Target, a GGDEF domain-containing protein from a Gammaproteobacteria bacterium (possibly a single domain of it): MIRPAVARNRIGPLLDQLIIQLNGEGSATQAAWFRRIRRSLDSAHDDFEVLIPIQALSTTQAVGFCFSEDADVLINRILEKAAELAAEFEFDQSSERLKH

Starting design, an 85-residue minibinder: MELYVNLDKEKGEEQLKEFKKALEKFLKLINKRENPDETISLTYDFDGYTNKAIFDGDGIVITTRPDGSKVYMSKELFKSLVEFL

Modelled complex:
């Protein structure tokens, strides 16, 4: 189970840093993408809703954005934490399936 | 059928709205496909990179130039991306 507060604490500050970095580079479209993710994370009320921004993060490479080296450092750190959270959810879901 | 959109890196939210519309058109064409031999693709440019998404009958393969990287998405994951946008 992924508690929304845990996800916000682990990923939120890094998203804020990334958004500031992207806006400073003039990359407003890239910043808007991550701002949508930040809003989704803030709006999540349960572990299923937390999966929405985590899944969106996993599609970042497919969206086709080219990132600067500085932005890439932040993105890779965010993706690592998102993968850790996703793995925690998959483990909890397996346990719940075994109960059914 | 080939769809195209150019994504301006400086326009922000309005550019993402245009991107979403293009992705929705792409999904509509995939869902209406009657001939399994028909190729349906979407090309989107961003900041000097060209991305081409092709429906292969099962999922979407996205190739990015100039680096040639390749991403595969299930149709379900791609739909969730479009809904998120």
């Amino acid at each position: 189970m992924i508690r929304p507060a845990v996800a916000r604490n682990r990923i939120g500050p890094l998203l804020d840093q990334l958004i500031i970095q992207l806006n400073g580079e003039g990359s407003a479209t890239q910043a808007a993408w991550f701002r949508r993710i930040r809003r989704s994370l803030d709006s999540a009320h349960d572990d299923f809703e937390v999966l929405i921004p985590i899944q969106a993060l996993s599609t970042t490479q497919a969206v086709g954005f080219c990132f600067s080296e500085d932005a890439d450092v932040l993105i890779n750190r965010i993706l690592e934490k998102a993968a850790e959270l996703a793995a925690e959810f998959e483990f909890d879901q397996s346990s719940e399936r075994l109960k059914h | 059928m080939e769809l195209y959109v150019n994504l301006d890196k400086e326009k922000g939210e309005e550019q993402l709205k245009e991107f979403k519309k293009a992705l929705e058109k792409f999904l509509k064409l995939i869902n209406k496909r009657e001939n399994p031999d028909e190729t349906i693709s979407l090309t989107y440019d961003f900041d000097g990179y060209t991305n081409k998404a092709i429906f292969d009958g099962d999922g979407i393969v996205i190739t990015t130039r100039p680096d040639g990287s390749k991403v595969y998405m299930s149709k379900e994951l791609f739909k969730s991306l479009v809904e998120f946008l």

The site comprised two helical stretches of the target, Ala28 to Ser40 and Ile52 to Val63, and the loop from Gly64 to Cys66. It offered nonpolar surface around Trp33 and Val63 and positive charge at Arg36 and Arg39. The binder met it with two helices, several strands and adjoining loops.

All structures and binding outcomes here are predictions, with no affinity measurements behind them. Each variant was built on and compared with the reference, the best design up to that point. Replacements were always in the binder, and the contact partners named for them belong to the target.

The first variant combined Phe19Tyr, Arg65Lys and Met73Ile. Phe19 had rested on target Val63 and Met73 on Thr59 and Ala62, while Arg65 had no regular partner. Predicted binding was essentially unchanged. Tyr19 added a hydrogen bond to the target's Val63 backbone and Ile73 kept the methionine's partners, so the original packing at both positions survived.

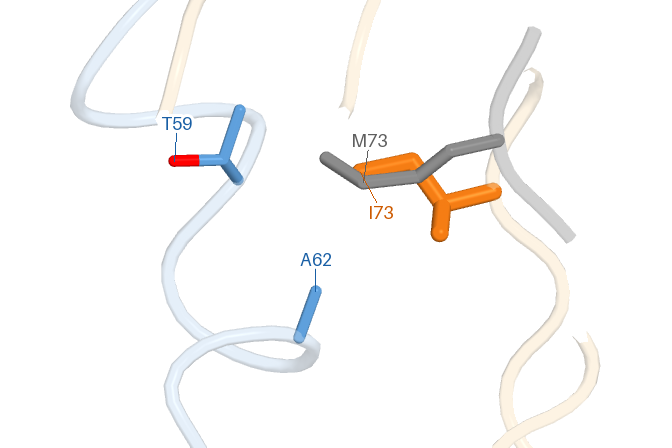
Met73Ile beside target Thr59 and Ala62, with the old side chain gray, the new one orange and target residues blue. The close-ups each come from a single predicted structure, whose polar contacts are dashed; the text goes by what most predictions agree on, which may be fewer bonds.

Glu10Leu, Gln15Leu and Val71Ile came next. Glu10 had grazed target Gly26, Ala28 and Thr29, Gln15 had lain against Thr29, and Val71 against Ala62. Predicted affinity decreased sharply. The complex could not be modelled reliably, leaving open whether lost polarity near Thr29 or added bulk near Ala62 mattered.

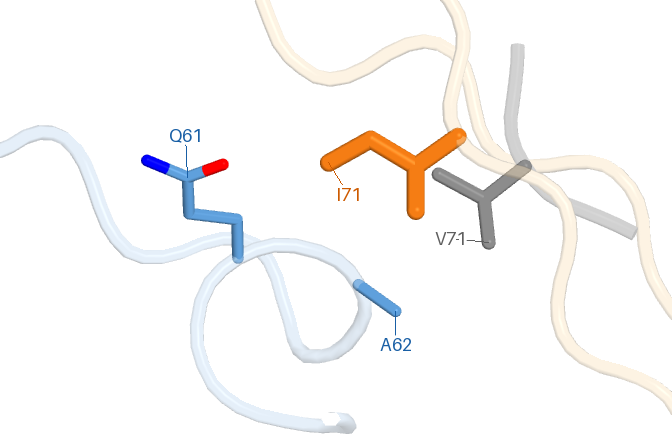
Val71Ile with target Gln61 and Ala62.

Another variant carried Lys9Glu, Glu24Gln and Tyr44Phe. The Lys9 backbone had hydrogen-bonded to target Ala28 and Thr29, and Tyr44 to the Ala62 backbone; Glu24 lay outside the interface. The result was a predicted loss. Glu9 gained a bond to Gln30, but Phe44, lacking the hydroxyl, only skimmed the target, which may have outweighed that addition.

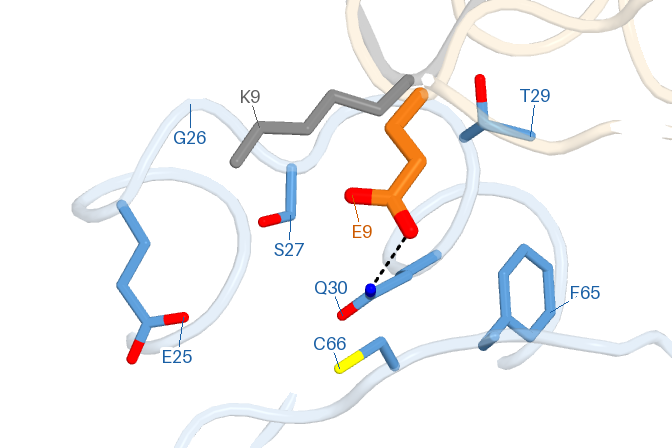
Lys9Glu near target Thr29, Gln30 and Phe65.

Glu13Lys and Leu16Ile altered the binder's first helix. Glu13 had touched target Ala32 and formed salt bridges with Arg36 and Arg39, while Leu16 nestled among Thr29, Ala32, Trp33 and Arg36. A large predicted loss followed, with no dependable binding mode. A lysine facing arginines would be expected to turn attraction into repulsion, although the isoleucine may have contributed.

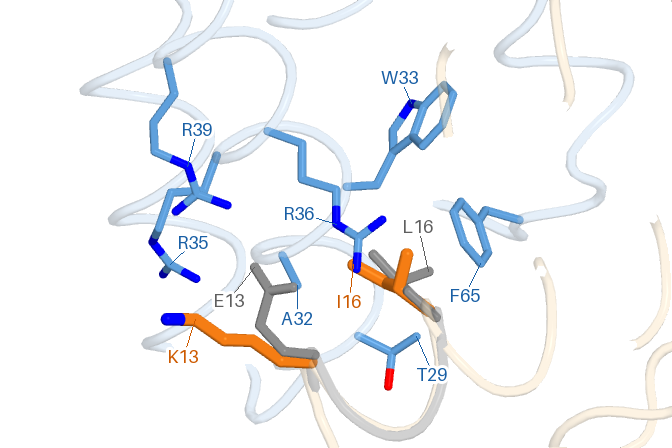
Leu16Ile and Glu13Lys laid onto the reference pose, near target Trp33, Arg36 and Arg39.

Leu16Ile was then paired with Ile62Val, at a residue that had touched target Ala62. Predicted binding was reduced. Both new side chains kept their partners, though binder Leu81 lost target Val63. Isoleucine branches closer to the backbone than leucine and may have fitted less well, but the shorter valine could also have been responsible.

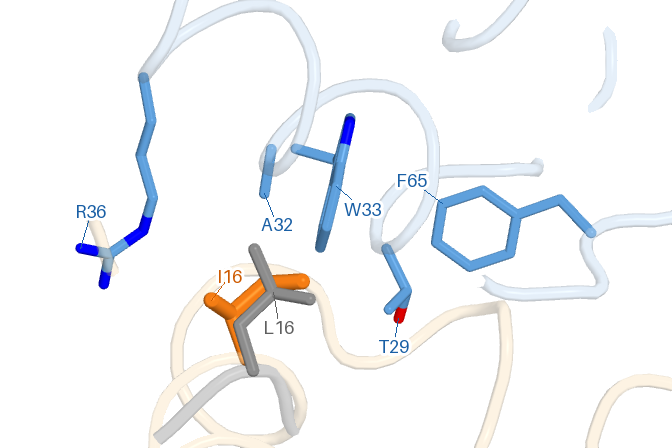
Leu16Ile among target Thr29, Ala32, Trp33 and Arg36.

Glu13Asp shortened the acid facing the target arginines, and Ser80Asp changed a residue at the fringe of Gln55. Predicted affinity stayed about level. Asp13 retained only the Arg36 salt bridge, while Asp80 hydrogen-bonded to Gln55. Keeping the negative charge may have sufficed, or the new bond may have compensated.

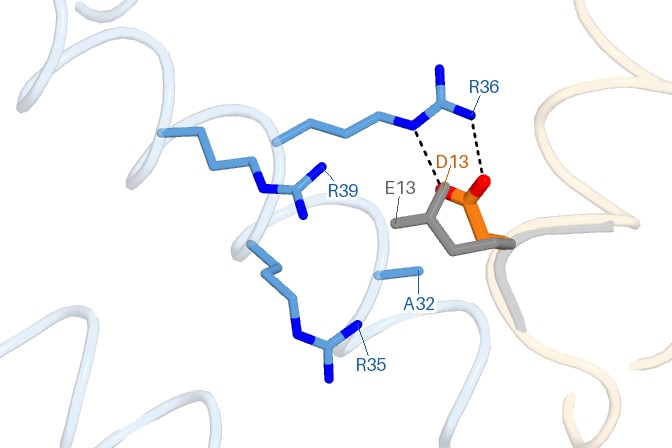
Glu13Asp facing target Arg36 and Arg39.

Glu10Val and Leu77Ile replaced the glutamate skirting target Thr29 and a leucine lying on Gln55 and Thr59. Predicted affinity increased, and this variant became the reference. Val10 made no lasting contact, and Ile77 kept only Gln55. Elsewhere the binder's loop at Asp8 and Lys9 gave up backbone bonds, Gln15 hydrogen-bonded to target Thr29, and binder Phe46 reached target Val63 and Gly64. The benefit may therefore have come indirectly, from a resettled interface.

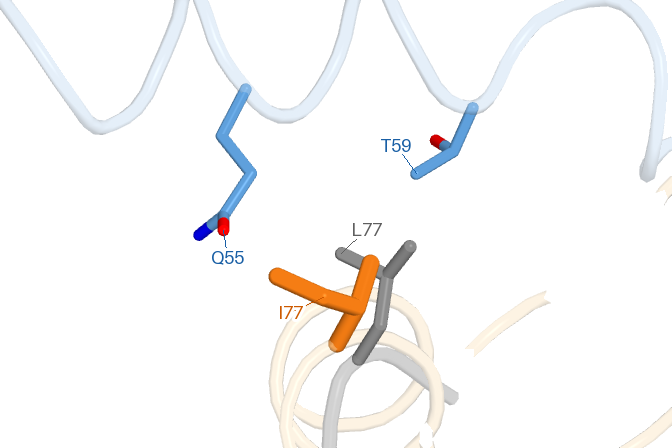
Leu77Ile beside target Gln55 and Thr59.

Glu13Asp returned with Tyr49Gln, Phe84Ile and Leu85Asp. Glu13 had paired with target Arg36, Tyr49 had covered Cys66, and Leu85 had touched Trp33. Phe84 had filled a pocket lined by Trp33, Arg36, Ile37, Ser40, Ile52 and Ala56. Predicted binding was greatly reduced, and no placement was trustworthy. Since Asp13 had been tolerated earlier, the loss of large nonpolar groups was the likelier cause.

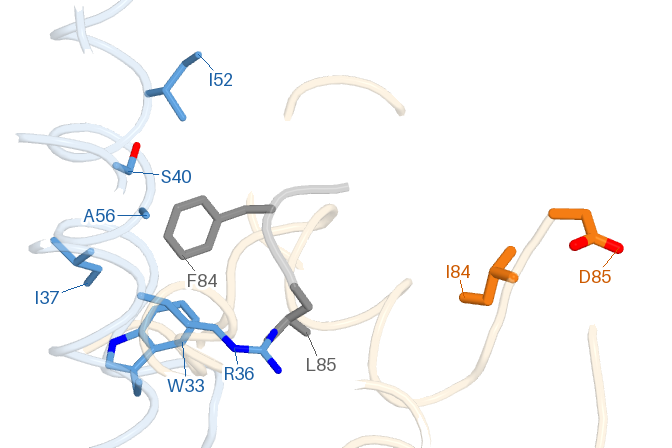
Phe84Ile and Leu85Asp laid onto the reference pose, around target Trp33, Ile37 and Ile52.

Phe19Tyr, Arg65Lys and Met73Ile were tried again on the new reference. Here Phe19 touched target Val63, Met73 touched Thr59, and Arg65 lay on Cys66 while bonding to the Phe65 backbone. This time there was a predicted gain, and all three were carried forward. Tyr19 stayed on Val63, but Lys65 and Ile73 largely withdrew, and binder Tyr44 lost its hydrogen bond. The contacts did not explain the gain, which apparently depended on the surrounding sequence.

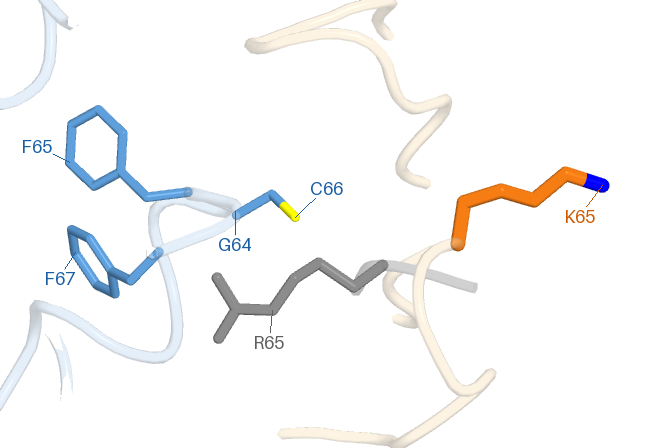
Arg65Lys beside the target loop from Gly64 to Phe67.

The following variant introduced Tyr19Ile, Phe46Met, Ile73Tyr and Leu85Ser. Tyr19 had met target Val63, and Phe46 had spanned Thr29, Val63, Gly64 and Phe65. Ile73 had brushed Thr59 and Ala62, and Leu85 had leaned on Trp33. Predicted affinity fell steeply, and the binder's position became uncertain. Several nonpolar contacts were probably disturbed at once.

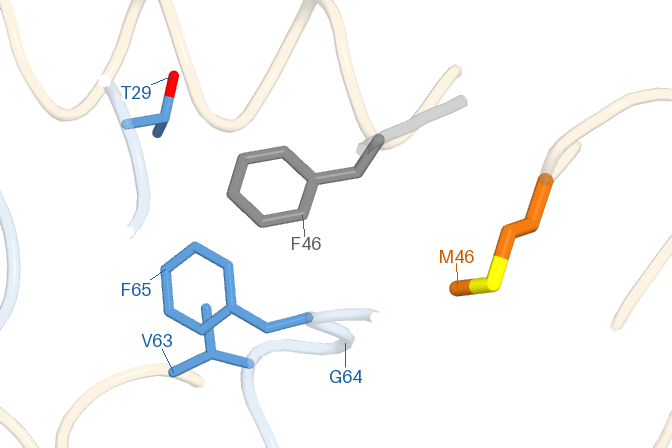
Phe46Met laid onto the reference pose, near target Thr29, Val63 and Phe65.

Lys11Arg, Phe46Gln and Tyr49Phe changed a lysine marginal to target Thr29, the ring spanning Thr29 and Val63 to Phe65, and the ring on Cys66. Predicted affinity decreased. Arg11 bonded to the Gly26 backbone and Phe49 stayed on Cys66, but Gln46 held only Phe65. A polar amide was plausibly a poor cover for the target's Val63.

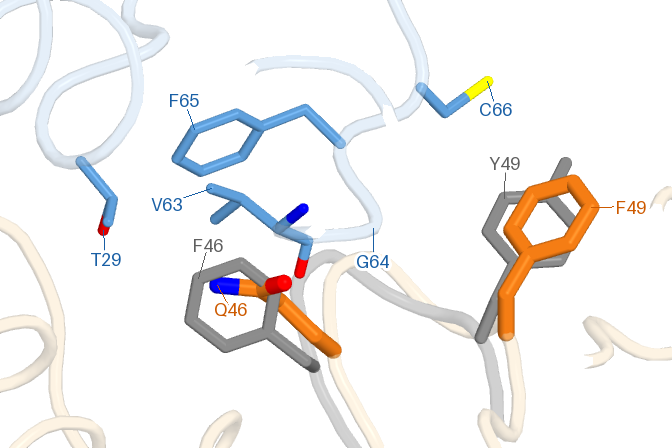
Phe46Gln and Tyr49Phe near target Val63, Phe65 and Cys66.

Tyr49His, Ile77Glu, Leu81Phe and Leu85Tyr were made together. Tyr49 had contacted target Cys66, Ile77 had grazed Gln55 and Thr59, and both leucines had flanked Trp33. The predicted loss was large. His49 kept Cys66, Glu77 found no partner, and Phe81 extended to Thr59 and Val63, while Tyr85 left Trp33 and lost its backbone bond to Arg36. The larger rings may have crowded the tryptophan's surroundings.

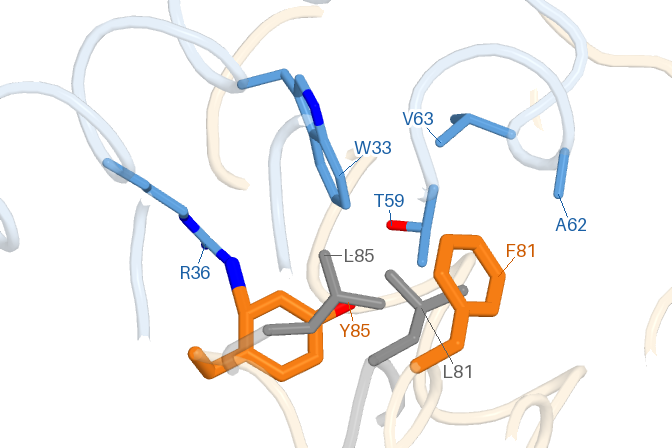
Leu81Phe and Leu85Tyr around target Trp33, Arg36 and Val63.

Lys9Asp, Thr64Glu, Ile77Arg and Ser80Asp lay at the periphery. Lys9 now had no partner, Thr64 skimmed target Gln61 and Gly64, Ile77 skimmed Gln55 and Thr59, and Ser80 bonded to Gln55. Predicted binding was little changed. Arg77 bonded to target Ser58, and none of the new acids engaged the target, suggesting that these edges could accommodate charge.

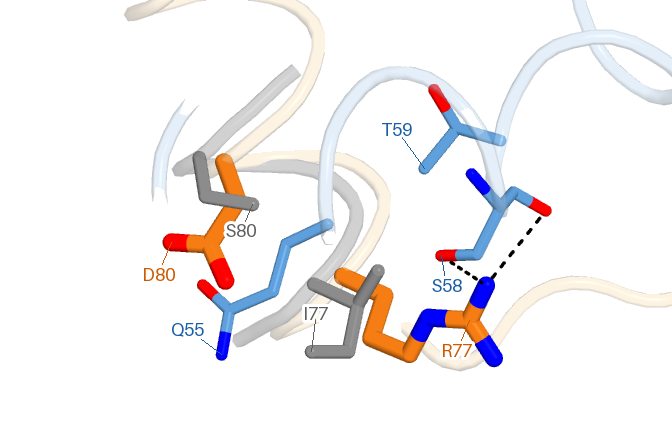
Ile77Arg and Ser80Asp near target Gln55, Ser58 and Thr59.

Phe46Tyr and Phe84Tyr added hydroxyls to the ring over target Val63 and the ring in the Trp33 pocket. Predicted binding was much reduced. Tyr46 lost Val63 and Gly64, while Tyr84 lost Ser40 but bonded to the backbone of Arg36 and Ile37. Those bonds may not have repaid the cost of burying a polar group, though either replacement could have dominated.

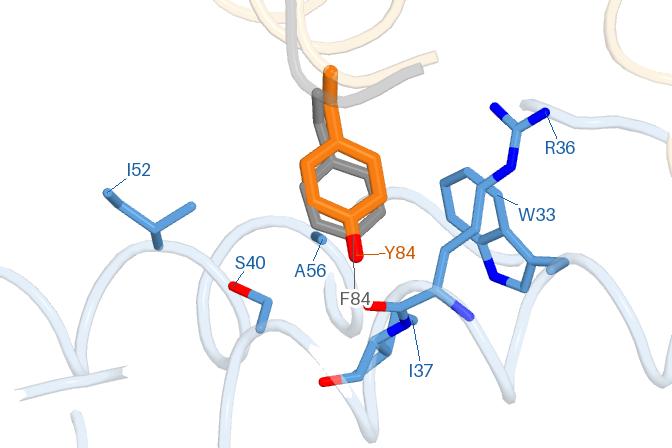
Phe84Tyr among target Trp33, Arg36, Ile37 and Ile52.

Leu16Lys, Tyr19Trp, Asp47Met and Ile62Leu followed. Leu16 had sat against target Trp33 and Arg36, Tyr19 against Val63, and Ile62 against Ala62. Asp47 had touched Phe65 and hydrogen-bonded to Gln30 and the Cys66 backbone. Predicted affinity dropped markedly, and no credible complex emerged. A positive charge in a nonpolar niche beside Arg36 was one plausible cause among several.

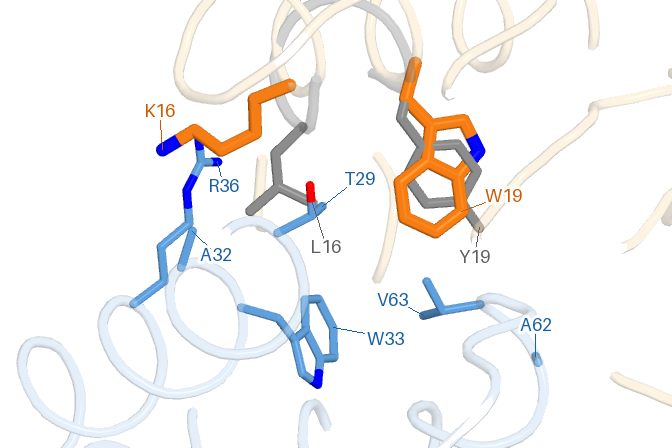
Leu16Lys and Tyr19Trp laid onto the reference pose, near target Trp33, Arg36 and Val63.

Glu13Gly and Leu16Met changed the two residues of the first helix that met target Ala32 and Arg36. This produced a large predicted loss. Gly13 made no contact, and Met16 kept only Thr29 and Trp33. Both had thus released Ala32 and Arg36, and glycine may also have loosened the helix.

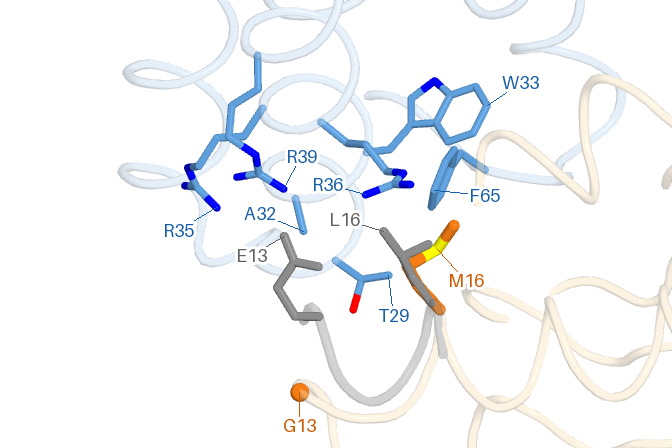
Leu16Met and Glu13Gly near target Ala32, Trp33 and Arg36.

Thr43Asn, Phe46Leu, Thr63Val and Pro66Ala were combined. Only Phe46 had consistently touched the target, at Thr29 and Val63 to Phe65. Predicted binding was improved, giving a new reference. Leu46 kept just target Val63, and the binder's new Val63 met target Ala62. Binder Tyr44 and Asn51 bonded to the target backbone at Val63 and Gly64, respectively. A compact nonpolar residue at 46 may have let the sheet settle closer, but no replacement was tested alone.

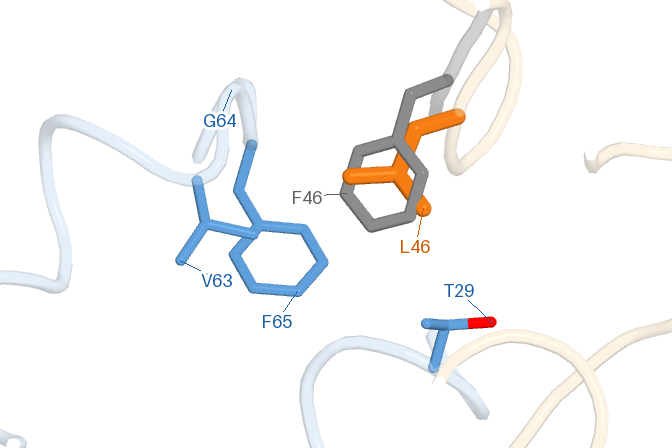
Phe46Leu near target Thr29, Val63, Gly64 and Phe65.

Another variant joined Leu16His, Asn51Tyr, Leu81Asn and Phe84Leu. Leu16, Leu81 and Phe84 had all surrounded target Trp33, and Asn51 had bonded to Gly64. Predicted affinity decreased greatly, with no reliable arrangement of the two chains. More polar or smaller side chains probably weakened the nonpolar cluster, and tyrosine could not be expected to reproduce the asparagine's bond.

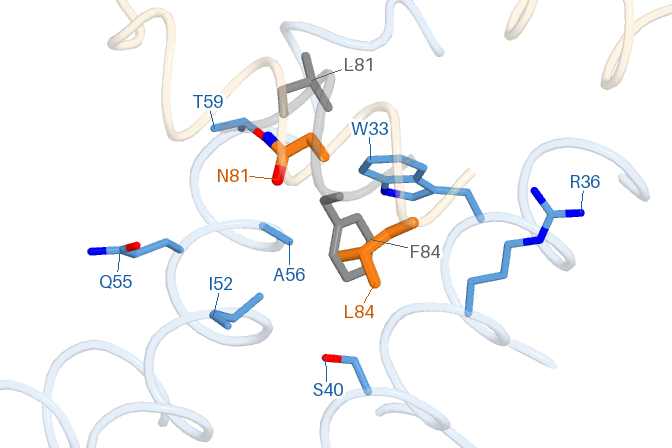
Phe84Leu and Leu81Asn laid onto the reference pose, near target Trp33, Ile52 and Thr59.

The best design retained Glu10Val, Phe19Tyr, Thr43Asn, Phe46Leu, Thr63Val, Arg65Lys, Pro66Ala, Met73Ile and Leu77Ile. Its interface was modelled with confidence, and its predicted binding was far better than at the start.

Final sequence: MELYVNLDKVKGEEQLKEYKKALEKFLKLINKRENPDETISLNYDLDGYTNKAIFDGDGIVIVTKADGSKVYISKEIFKSLVEFL

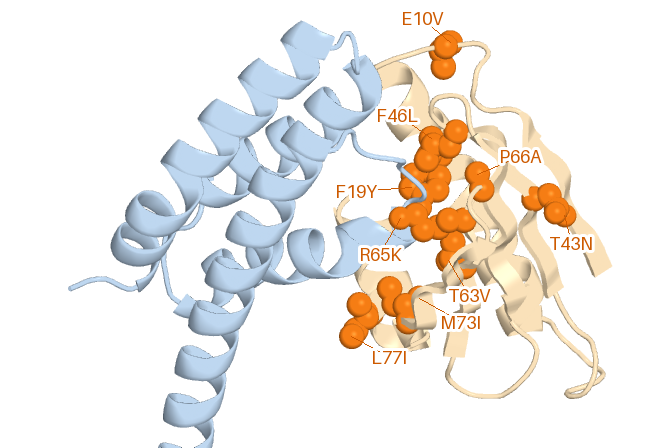
The final complex, with the target pale blue, the binder pale orange and side chains differing from the start as orange spheres.

The predictions favored a nonpolar cluster around target Trp33, formed by binder Leu16, Leu81, Phe84 and Leu85, with an acid at position 13 facing target Arg36. Every variant that altered this cluster lost predicted affinity, although always with more than one replacement. Along target Ala62 to Cys66, they favored a ring at binder position 19, leucine or phenylalanine at 46, and valine at 63, supported by hydrogen bonds from binder Tyr44, Asn51 and Lys65 to the target backbone. Peripheral positions such as 9 and 80 tolerated charge. The changes to avoid were a positive charge opposite the arginines, polar groups at 16, 46 or 84, and a different size or shape of side chain around Trp33, even where it added contacts.